Designing a minibinder for a bacterial SCP2 domain-containing protein

The surface that the binder covers on this bacterial SCP2 domain-containing protein is built from helices, loops and a short stretch of strand, with hydrophobic side chains lying among polar ones.

Target sequence: MENNSETTMLGGQAIDAASVDPAEFAANVARASDEELAQAMSSELRGLILDEIFKRMQQHVRADRVRGVQAVIHWRIKGRPDGGVDEYQVVLENGQCTVSRELDREPRVAIELDGVDFLRLVTGGRSGPDLFMSGKLQVRGDLVFAAQVQGLFDIPKAA

Starting binder, a helical design of 91 residues: NDGPALSPAELQELLKTEAGQELFFRVARDVAGRLRGRSPAERRRAIREALSKPDSPEVRRALSKMEPSRLKELERVYQRLLRRAKRRARQ

Backbone model:
């Protein structure tokens, strides 16, 4: 059924779920195959999905865990259809998290992985340590801090 | 201490748990300090090798620093994975 990709693909459903229910987004990602996630990450919805995820990351930082943290994190999400990379800067300082697409600060750590692995990471299907150990997530800079990054954010999880 | 090492899939399962992630953090800190100046790939391999063997020096040192409740959960996870690894090795 030709509409199945839009109906079951994470892009359209993820955007709606991200505006309404993060747990539903996580469940949709958990049910989707890697191929379905790859289709979403190669579609015109990629930028919307990524922007929403980073917006939620900013909104759901664990305040108790970022108290006293001073760090600039660069995220490089590989696999754009045009061969490029989507880049985001996350700044943790003064107990706050700010996100932008401008990489205007020197990073304490840069984290690089493809879109499918990123979706698994932010919905709890794969951990940062797991992706790092399999070679799917690459780290430049402070490896020890990188290992802690996932725990700084309240990540929605599929049951 | 020469029992079967955990497979990549078994390590993946370990690293989904909070106890496994704490173990990873402590082992990674240990290895990063010892292998300062080595390539990122060399450090990743060293961390993976240490974590795959529950009796490695890095894992033993990490376990000695973990809270008792977290250690109990981790030991249960390890025992489950080691039983699977032993079954795999017999086939």
């Amino acid at each position: 059924m030709e509409n199945n990709s839009e109906t079951t693909m994470l892009g359209g459903q993820a955007i709606d779920a991200a505006s309404v229910d993060p747990a539903e987004f996580a469940a949709n990602v958990a049910r989707a195959s890697d191929e379905e996630l790859a289709q979403a990450m190669s579609s015109e919805l990629r930028g919307l999905i990524l922007d929403e995820i980073f917006k939620r990351m900013q909104q759901h930082v664990r305040a108790d865990r970022v108290r006293g943290v001073q760090a600039v994190i660069h995220w490089r999400i590989k696999g754009r259809p045009d061969g490029g990379v989507d880049e985001y800067q996350v700044v943790l300082e003064n107990g706050q998290c700010t996100v932008s697409r401008e990489l205007d600060r020197e990073p304490r750590v840069a984290i690089e992985l493809d879109g499918v692995d990123f979706l698994r990471l932010v919905t709890g299907g794969r951990s940062g340590p797991d992706l790092f150990m399999s070679g799917k997530l690459q780290v430049r800079g402070d490896l020890v801090f990188a290992a802690q990054v996932q725990g700084l954010f309240d990540i929605p999880k599929a049951a | 201490n020469d029992g079967p090492a955990l497979s990549p899939a078994e390590l993946q399962e370990l690293l989904k748990t909070e106890a496994g992630q704490e173990l990873f953090f402590r082992v990674a800190r240990d290895v990063a300090g010892r292998l300062r100046g080595r390539s990122p790939a060399e450090r990743r391999r060293a961390i993976r090798e240490a974590l795959s063997k529950p009796d490695s020096p890095e894992v033993r040192r990490a376990l000695s620093k973990m809270e008792p409740s977290r250690l109990k959960e981790l030991e249960r996870v390890y025992q489950r994975l080691l039983r699977r690894a032993k079954r795999r090795a017999r086939q």

At the outset, the binder's first helix lies against target Ser127, Pro129, Asp130 and Met133. Its second helix reaches from target Ser127 across Phe132 to Val144, Ala147 and Gln148, and its third rests on target Phe132 and Met133. Every structure here, and every gain, loss or unchanged result, is a computational estimate rather than a measurement.

Q: Binder Arg44, in the third helix, rests against target Phe132 and Met133. Will the target be bound less tightly after Arg44Leu?

A: Yes, less tightly, by prediction. The variant cannot be placed reliably on the target, so its contacts are unknown. Leucine may lack the reach or the polar tip needed here.

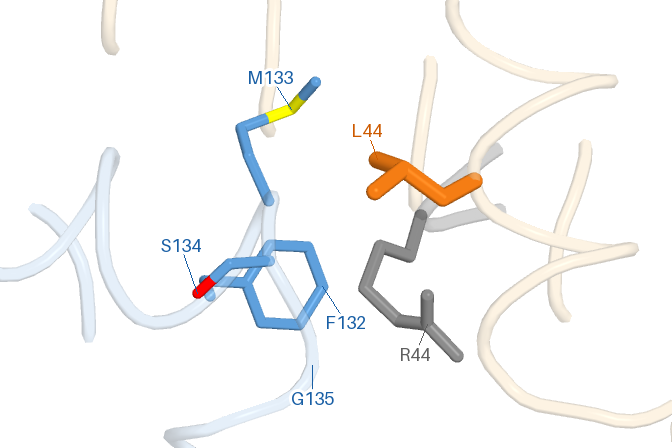
Arg44Leu beside target Phe132, Met133, Ser134 and Gly135, with the old side chain gray, the new one orange and target residues blue. Dashes in these pictures mark polar contacts in a single prediction; the text counts only contacts that most of the models share.

Q: Binder Leu51, also in the third helix, only grazes target Met133. Is predicted binding lower or higher after Leu51Arg?

A: Lower. No dependable arrangement of the complex emerges. So faint a contact explains little, though a long, charged side chain could disturb hydrophobic packing nearby.

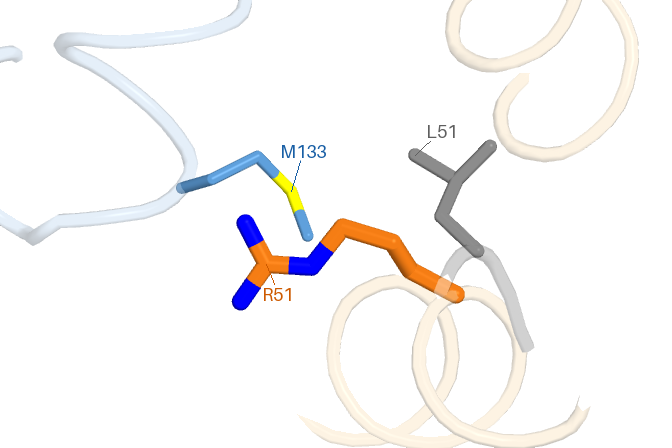
Leu51Arg near target Met133, with the variant laid onto the earlier design's pose.

Q: Binder Phe24, in the second helix, sits among target Pro129, Phe132, Met133 and Ala147. Relative to the running best, is the Phe24Tyr variant a tighter or a looser binder?

A: Looser, as computed, and its position on the target is uncertain. Tyrosine adds only a hydroxyl, which suggests that these hydrophobic surroundings offer that group either no room or no hydrogen-bond partner.

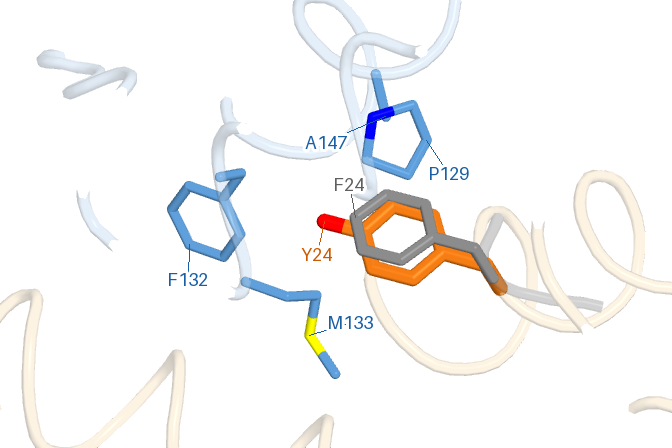
Phe24Tyr with target Pro129, Phe132, Met133 and Ala147.

Q: Binder Leu15, in the first helix, touches target Pro129, Asp130 and Met133, and its backbone hydrogen-bonds to Ser127. Does Leu15Glu make a better binder, a worse one, or an equivalent?

A: A worse one in the prediction, with no trustworthy placement. Glutamate probably fares badly because it replaces a hydrophobic contact with a negative charge beside the target's acidic Asp130.

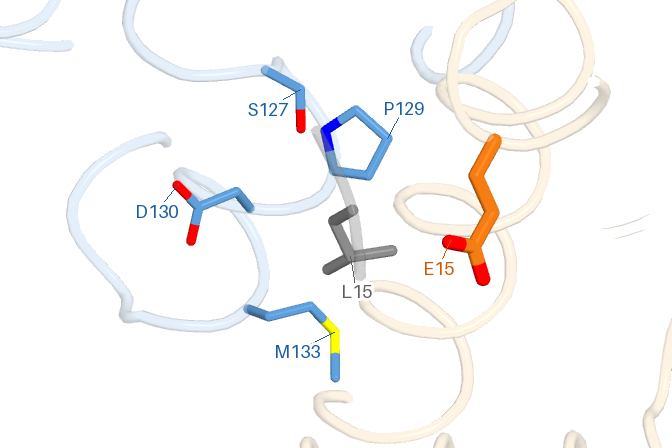
Leu15Glu laid onto the earlier design's pose, with target Ser127, Pro129, Asp130 and Met133.

Q: Binder Arg48, in the third helix, leans on target Met133. How does Arg48Gln affect the thermodynamic favourability of binding?

A: It is predicted to be essentially unaffected. Glutamine still lies against Met133, apparently doing what arginine does at this stage. The mutation is not carried forward.

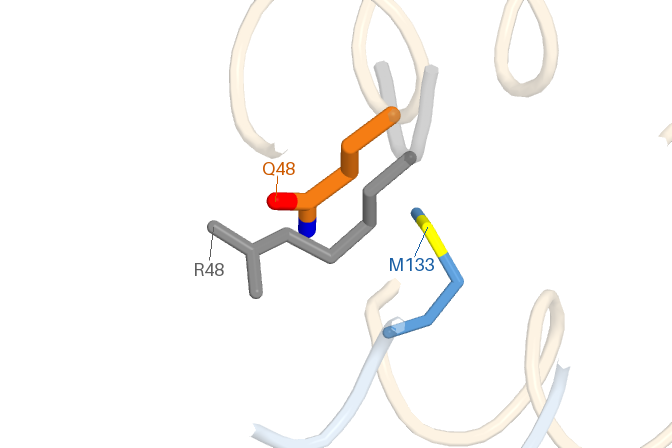
Arg48Gln beside target Met133.

Q: Return to binder Arg44, against target Phe132 and Met133. How should the Arg44Trp variant be ranked against the running best?

A: Below it in predicted binding, and without a reliable bound structure. A large ring serves no more as a substitute than leucine does, hinting that hydrophobic bulk cannot replace arginine's flexible, polar side chain.

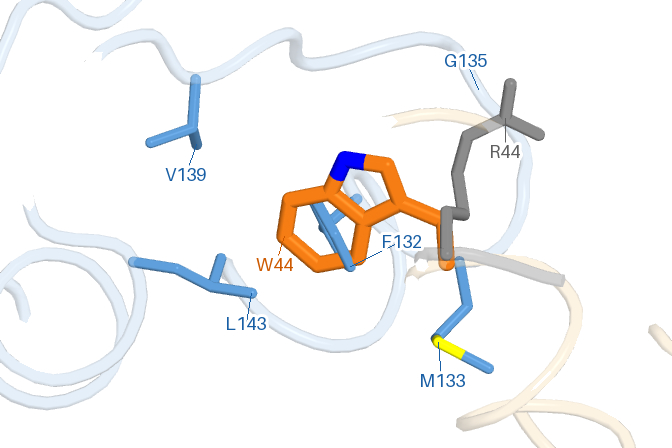
Arg44Trp laid onto the earlier design's pose, with target Phe132, Met133, Gly135, Val139 and Leu143.

Q: Binder Arg29, in the second helix, touches target Val144. Will the target be bound less tightly after Arg29Gln?

A: No, it is predicted to be bound more tightly, and this variant becomes the running best. Gln29 keeps the Val144 contact and hydrogen-bonds to the backbone of target Leu143. The binder shifts, bringing its Phe25 onto target Pro129, Phe132 and Leu143, while its first helix gives up the bond to Ser127 and contact with Asp130. The new bond and packing plausibly outweigh those losses.

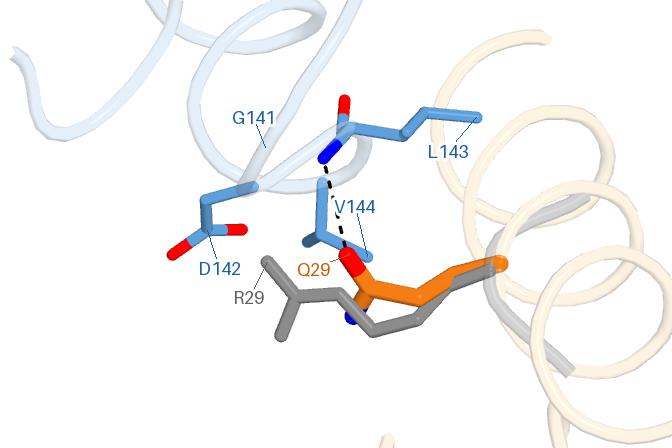
Arg29Gln with target Gly141, Asp142, Leu143 and Val144, the old binder laid onto the new pose.

Q: Binder Phe25, in the second helix, now meets target Gly128, Pro129, Phe132, Leu143 and Ala147. Is binding lower or higher after Phe25Leu?

A: Lower, as modelled. Leu25 touches only target Gln148. The binder moves, restoring contacts made by its Leu15 but losing the Gln29 hydrogen bond and the contact of its Arg26 with target Val144. Leucine seems unable to fill the space the ring occupies in this arrangement.

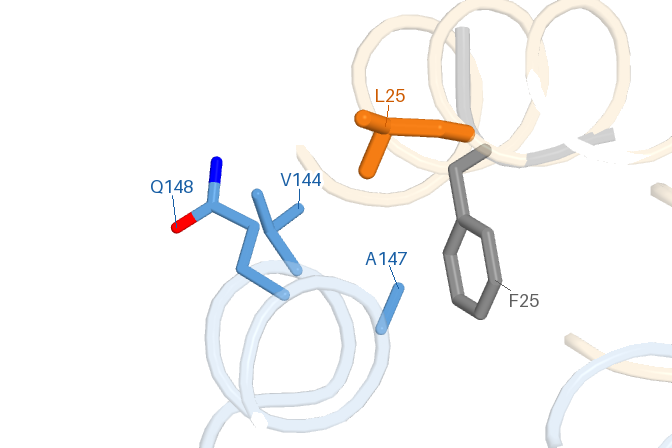
Phe25Leu with target Val144, Ala147 and Gln148, the old binder laid onto the new pose.

Q: Binder Pro40, in the third helix, has no consistent contact with the target. Relative to the running best, is the Pro40Ser variant a tighter or a looser binder?

A: Tighter, by prediction, so Pro40Ser joins Arg29Gln. Ser40 lies against target Gln138 and hydrogen-bonds to it and to the backbone of Val139. As the binder resettles, its Leu15 regains target Ser127, Asp130 and Met133, while its Phe25 leaves Pro129, Phe132 and Leu143. A small hydroxyl side chain likely suits the target's strand, offering bonds that proline cannot.

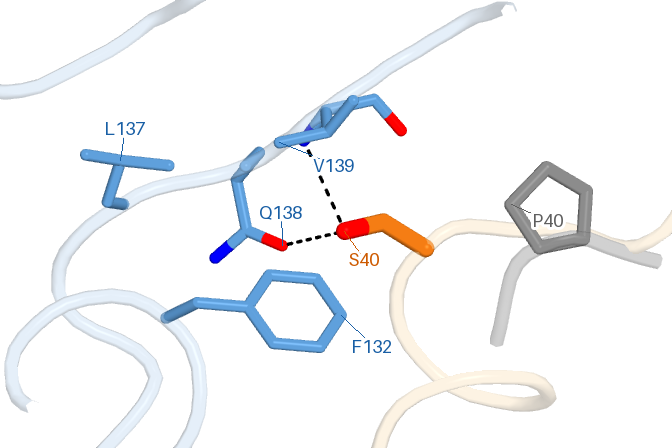
Pro40Ser with target Phe132, Leu137, Gln138 and Val139, the old binder laid onto the new pose.

Q: Binder Ser40 now bonds to target Gln138 and Val139. Is the Ser40Tyr variant a better binder, a worse one, or an equivalent?

A: A far worse one, as computed. Tyr40 touches target Phe132, Gln138 and Val139 and bonds to the backbone of Leu137, but serine's bonds are gone. Binder Arg43 also loses its bonds to the target backbone at Val139 and Gly141, as binder Arg44 does at Phe132. The ring probably crowds out its neighbours.

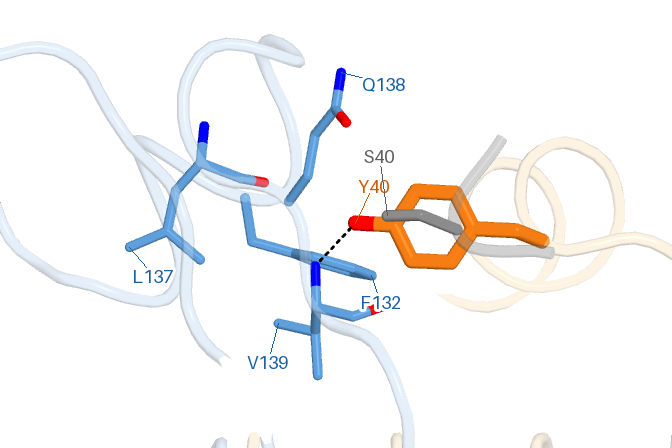
Ser40Tyr with target Phe132, Leu137, Gln138 and Val139.

Q: Ser40Arg replaces the same strand-binding serine with a long, charged residue. What happens to the thermodynamic favourability of binding?

A: It is predicted to go down. Arg40 bonds to target Gln138 but not to Val139. The binder shifts, its Phe25 gaining contacts while its Leu15 loses them. Taken with tyrosine, this suggests that position 40 needs to be small as well as able to hydrogen-bond.

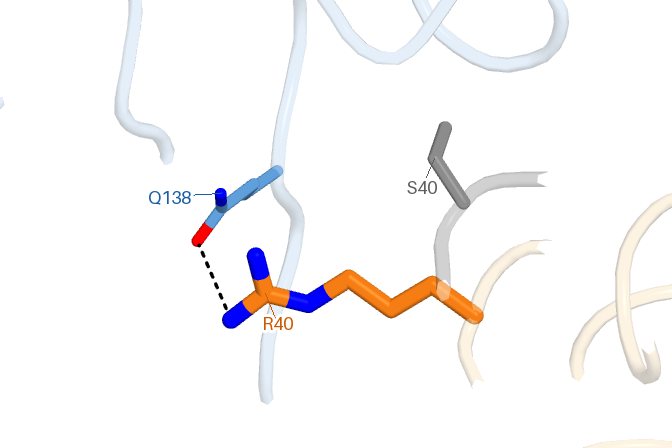
Ser40Arg beside target Gln138, the old binder laid onto the new pose.

Q: In the running best, binder Arg44 touches target Phe132, Met133 and Gly135, and hydrogen-bonds to Gln138 and the backbones of Phe132 and Leu137. Where should the Arg44Met variant rank?

A: Far below the running best in predicted binding. Met44 still touches Phe132 and Met133 but makes none of those bonds, and the binder shifts much as it does with Ser40Arg. Methionine mimics arginine's stalk without its tip, so missing hydrogen-bond donors are the likely cause, as they may be for leucine and tryptophan.

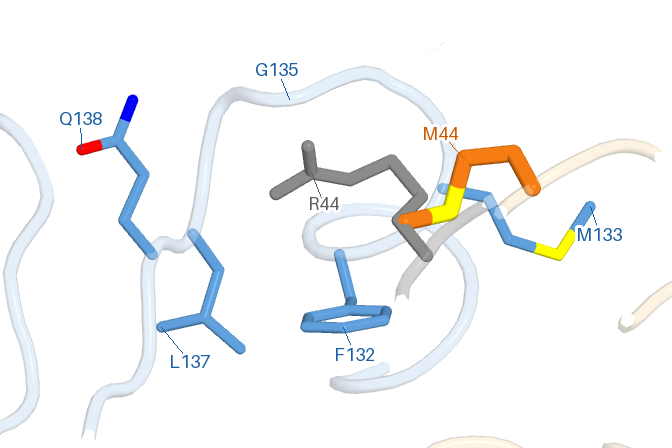
Arg44Met with target Phe132, Met133, Gly135, Leu137 and Gln138.

Q: Binder Phe25 now rests on target Val144 and Gln148. Will the target be bound less tightly after Phe25Ile?

A: No, more tightly in the prediction, and the mutation is kept alongside Arg29Gln and Pro40Ser. Ile25 settles against target Ala147. A compact, branched side chain may fit better now that the ring has left its earlier seat. Leucine was tried before Pro40Ser, in a different arrangement, so the two results do not isolate side-chain shape.

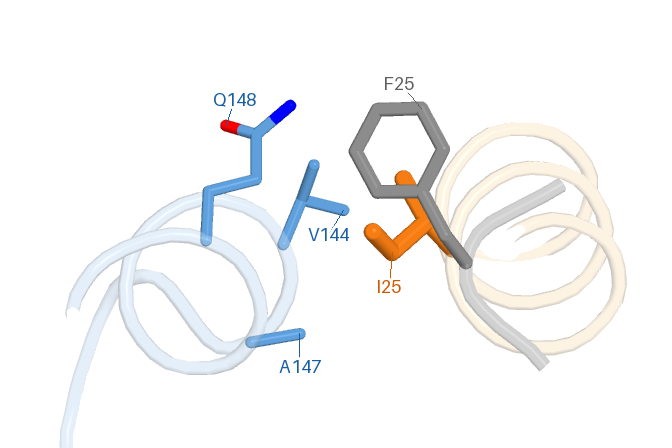
Phe25Ile with target Val144, Ala147 and Gln148.

Q: Binder Arg48 now both touches target Met133 and hydrogen-bonds to its backbone. Is binding lower or higher after Arg48Ile?

A: Much lower, as modelled. Ile48 keeps the contact but cannot make the bond. Binder Phe24 also parts from target Leu143, and the bonds from binder Ser40 to target Gln138 and from binder Arg44 to target Phe132 disappear. Arg48 appears to steady the wider interface.

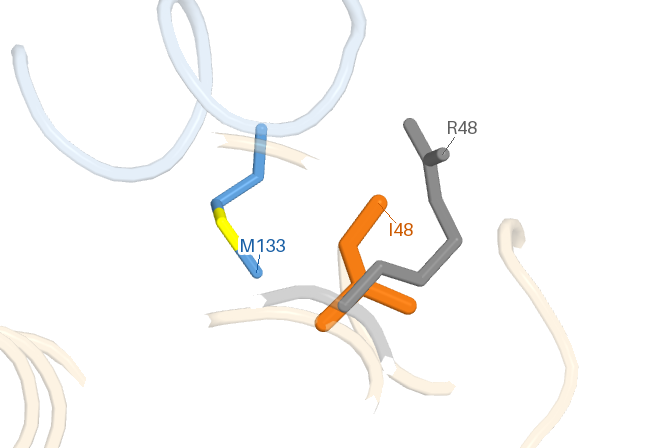
Arg48Ile beside target Met133.

Q: Binder Arg70, in the fifth helix, makes no lasting contact with the target. Is the Arg70Ala variant a tighter or a looser binder than the running best?

A: Neither; predicted affinity is about the same. Ala70 does not engage the target either, which probably explains the indifference. Arginine stays.

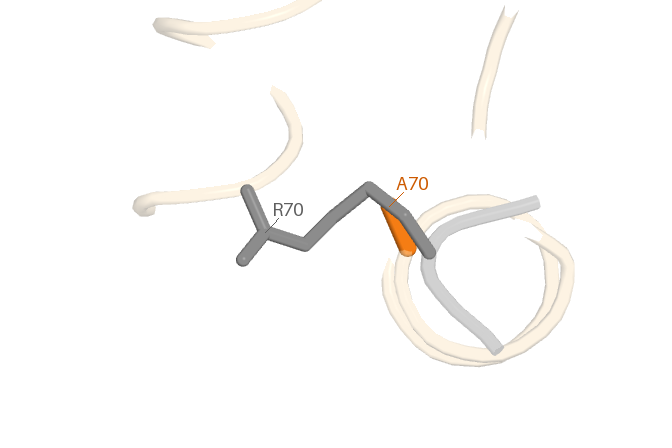
Arg70Ala, with no target residue close enough to draw.

Q: Binder Glu67 lies in a loop, with no regular partner on the target. Does Glu67Asp give a better binder, a worse one, or an equivalent?

A: Roughly an equivalent, by prediction, and the running best stands. Asp67 keeps the charge and likewise has no target partner. The bond from binder Ser40 to target Gln138 drops out, a distant change that the contacts do not explain.

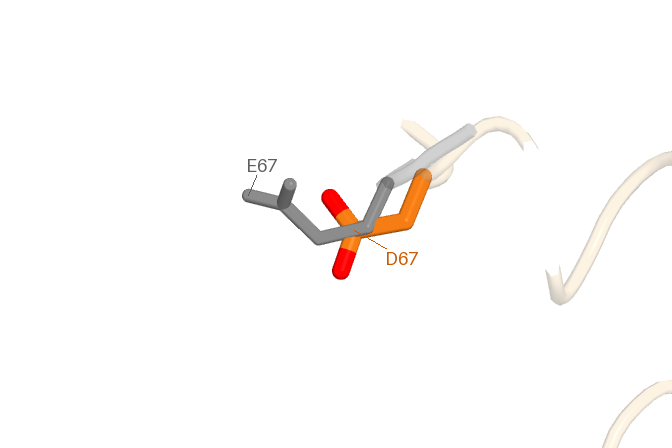
Glu67Asp, with no target residue near enough to be shown.

Q: Arg48Glu reverses the charge of the binder residue that lies on target Met133 and bonds to its backbone. How should this variant be ranked against the running best?

A: Below it in computed binding. Glu48 still touches Met133 but cannot donate a hydrogen bond to a backbone carbonyl. Binder Phe24 loses target Leu143, and binder Arg44 loses its bonds to target Phe132 and Leu137. A donor seems to matter here. That would fit the tolerance of glutamine, although that variant was made when Arg48 showed no such bond.

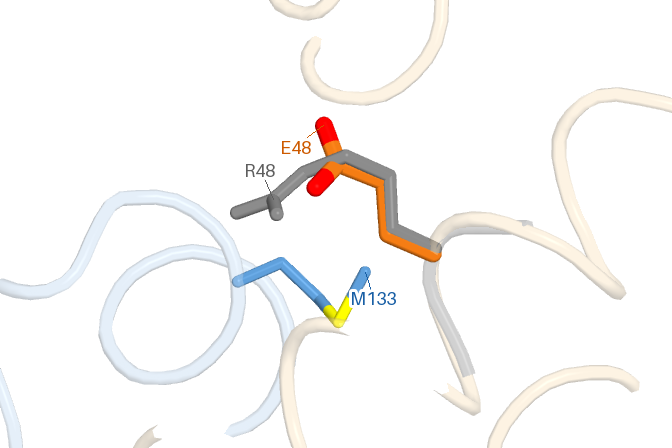
Arg48Glu beside target Met133.

The best design overall carries Phe25Ile, Arg29Gln and Pro40Ser, and is predicted to bind far better than the starting design, with a confidently modelled interface.

Final sequence: NDGPALSPAELQELLKTEAGQELFIRVAQDVAGRLRGRSSAERRRAIREALSKPDSPEVRRALSKMEPSRLKELERVYQRLLRRAKRRARQ

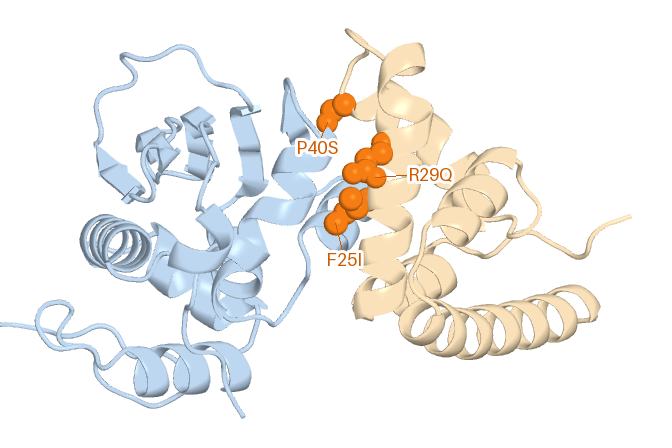
The whole final complex, with the target pale blue, the binder pale orange and the side chains that differ from the start as orange spheres.

The predictions favour a binder that covers the target's hydrophobic patch, around Pro129, Phe132, Met133, Leu143 and Ala147, with nonpolar side chains. Binder Leu15, Phe24, Ile25 and Ile47 do this, flanked by Gln21 near target Ser127 and Gln29 on target Val144. Glutamine is preferred to arginine at position 29, though the hydrogen bond it first makes is absent from the final complex.

They also favour hydrogen bonds from the binder's third helix to the target's exposed backbone. A small serine at 40 fits against target Gln138 and Val139, while binder Arg43, Arg44 and Arg48 reach the target backbone between Phe132 and Gly141. Mutations support the roles of Arg44 and Arg48, whereas those of Gln21, Arg43 and Ile47 rest on modelled contacts alone.

The changes to avoid in the binder, by these predictions, are glutamate at 15, arginine at 51, an added hydroxyl at 24, bulk at 40, and side chains at 44 or 48 that are hydrophobic or, at 48, acidic. Position 25 appears sensitive to how the binder sits, and the mutations tried away from the interface, at 67 and 70, offer no predicted gain.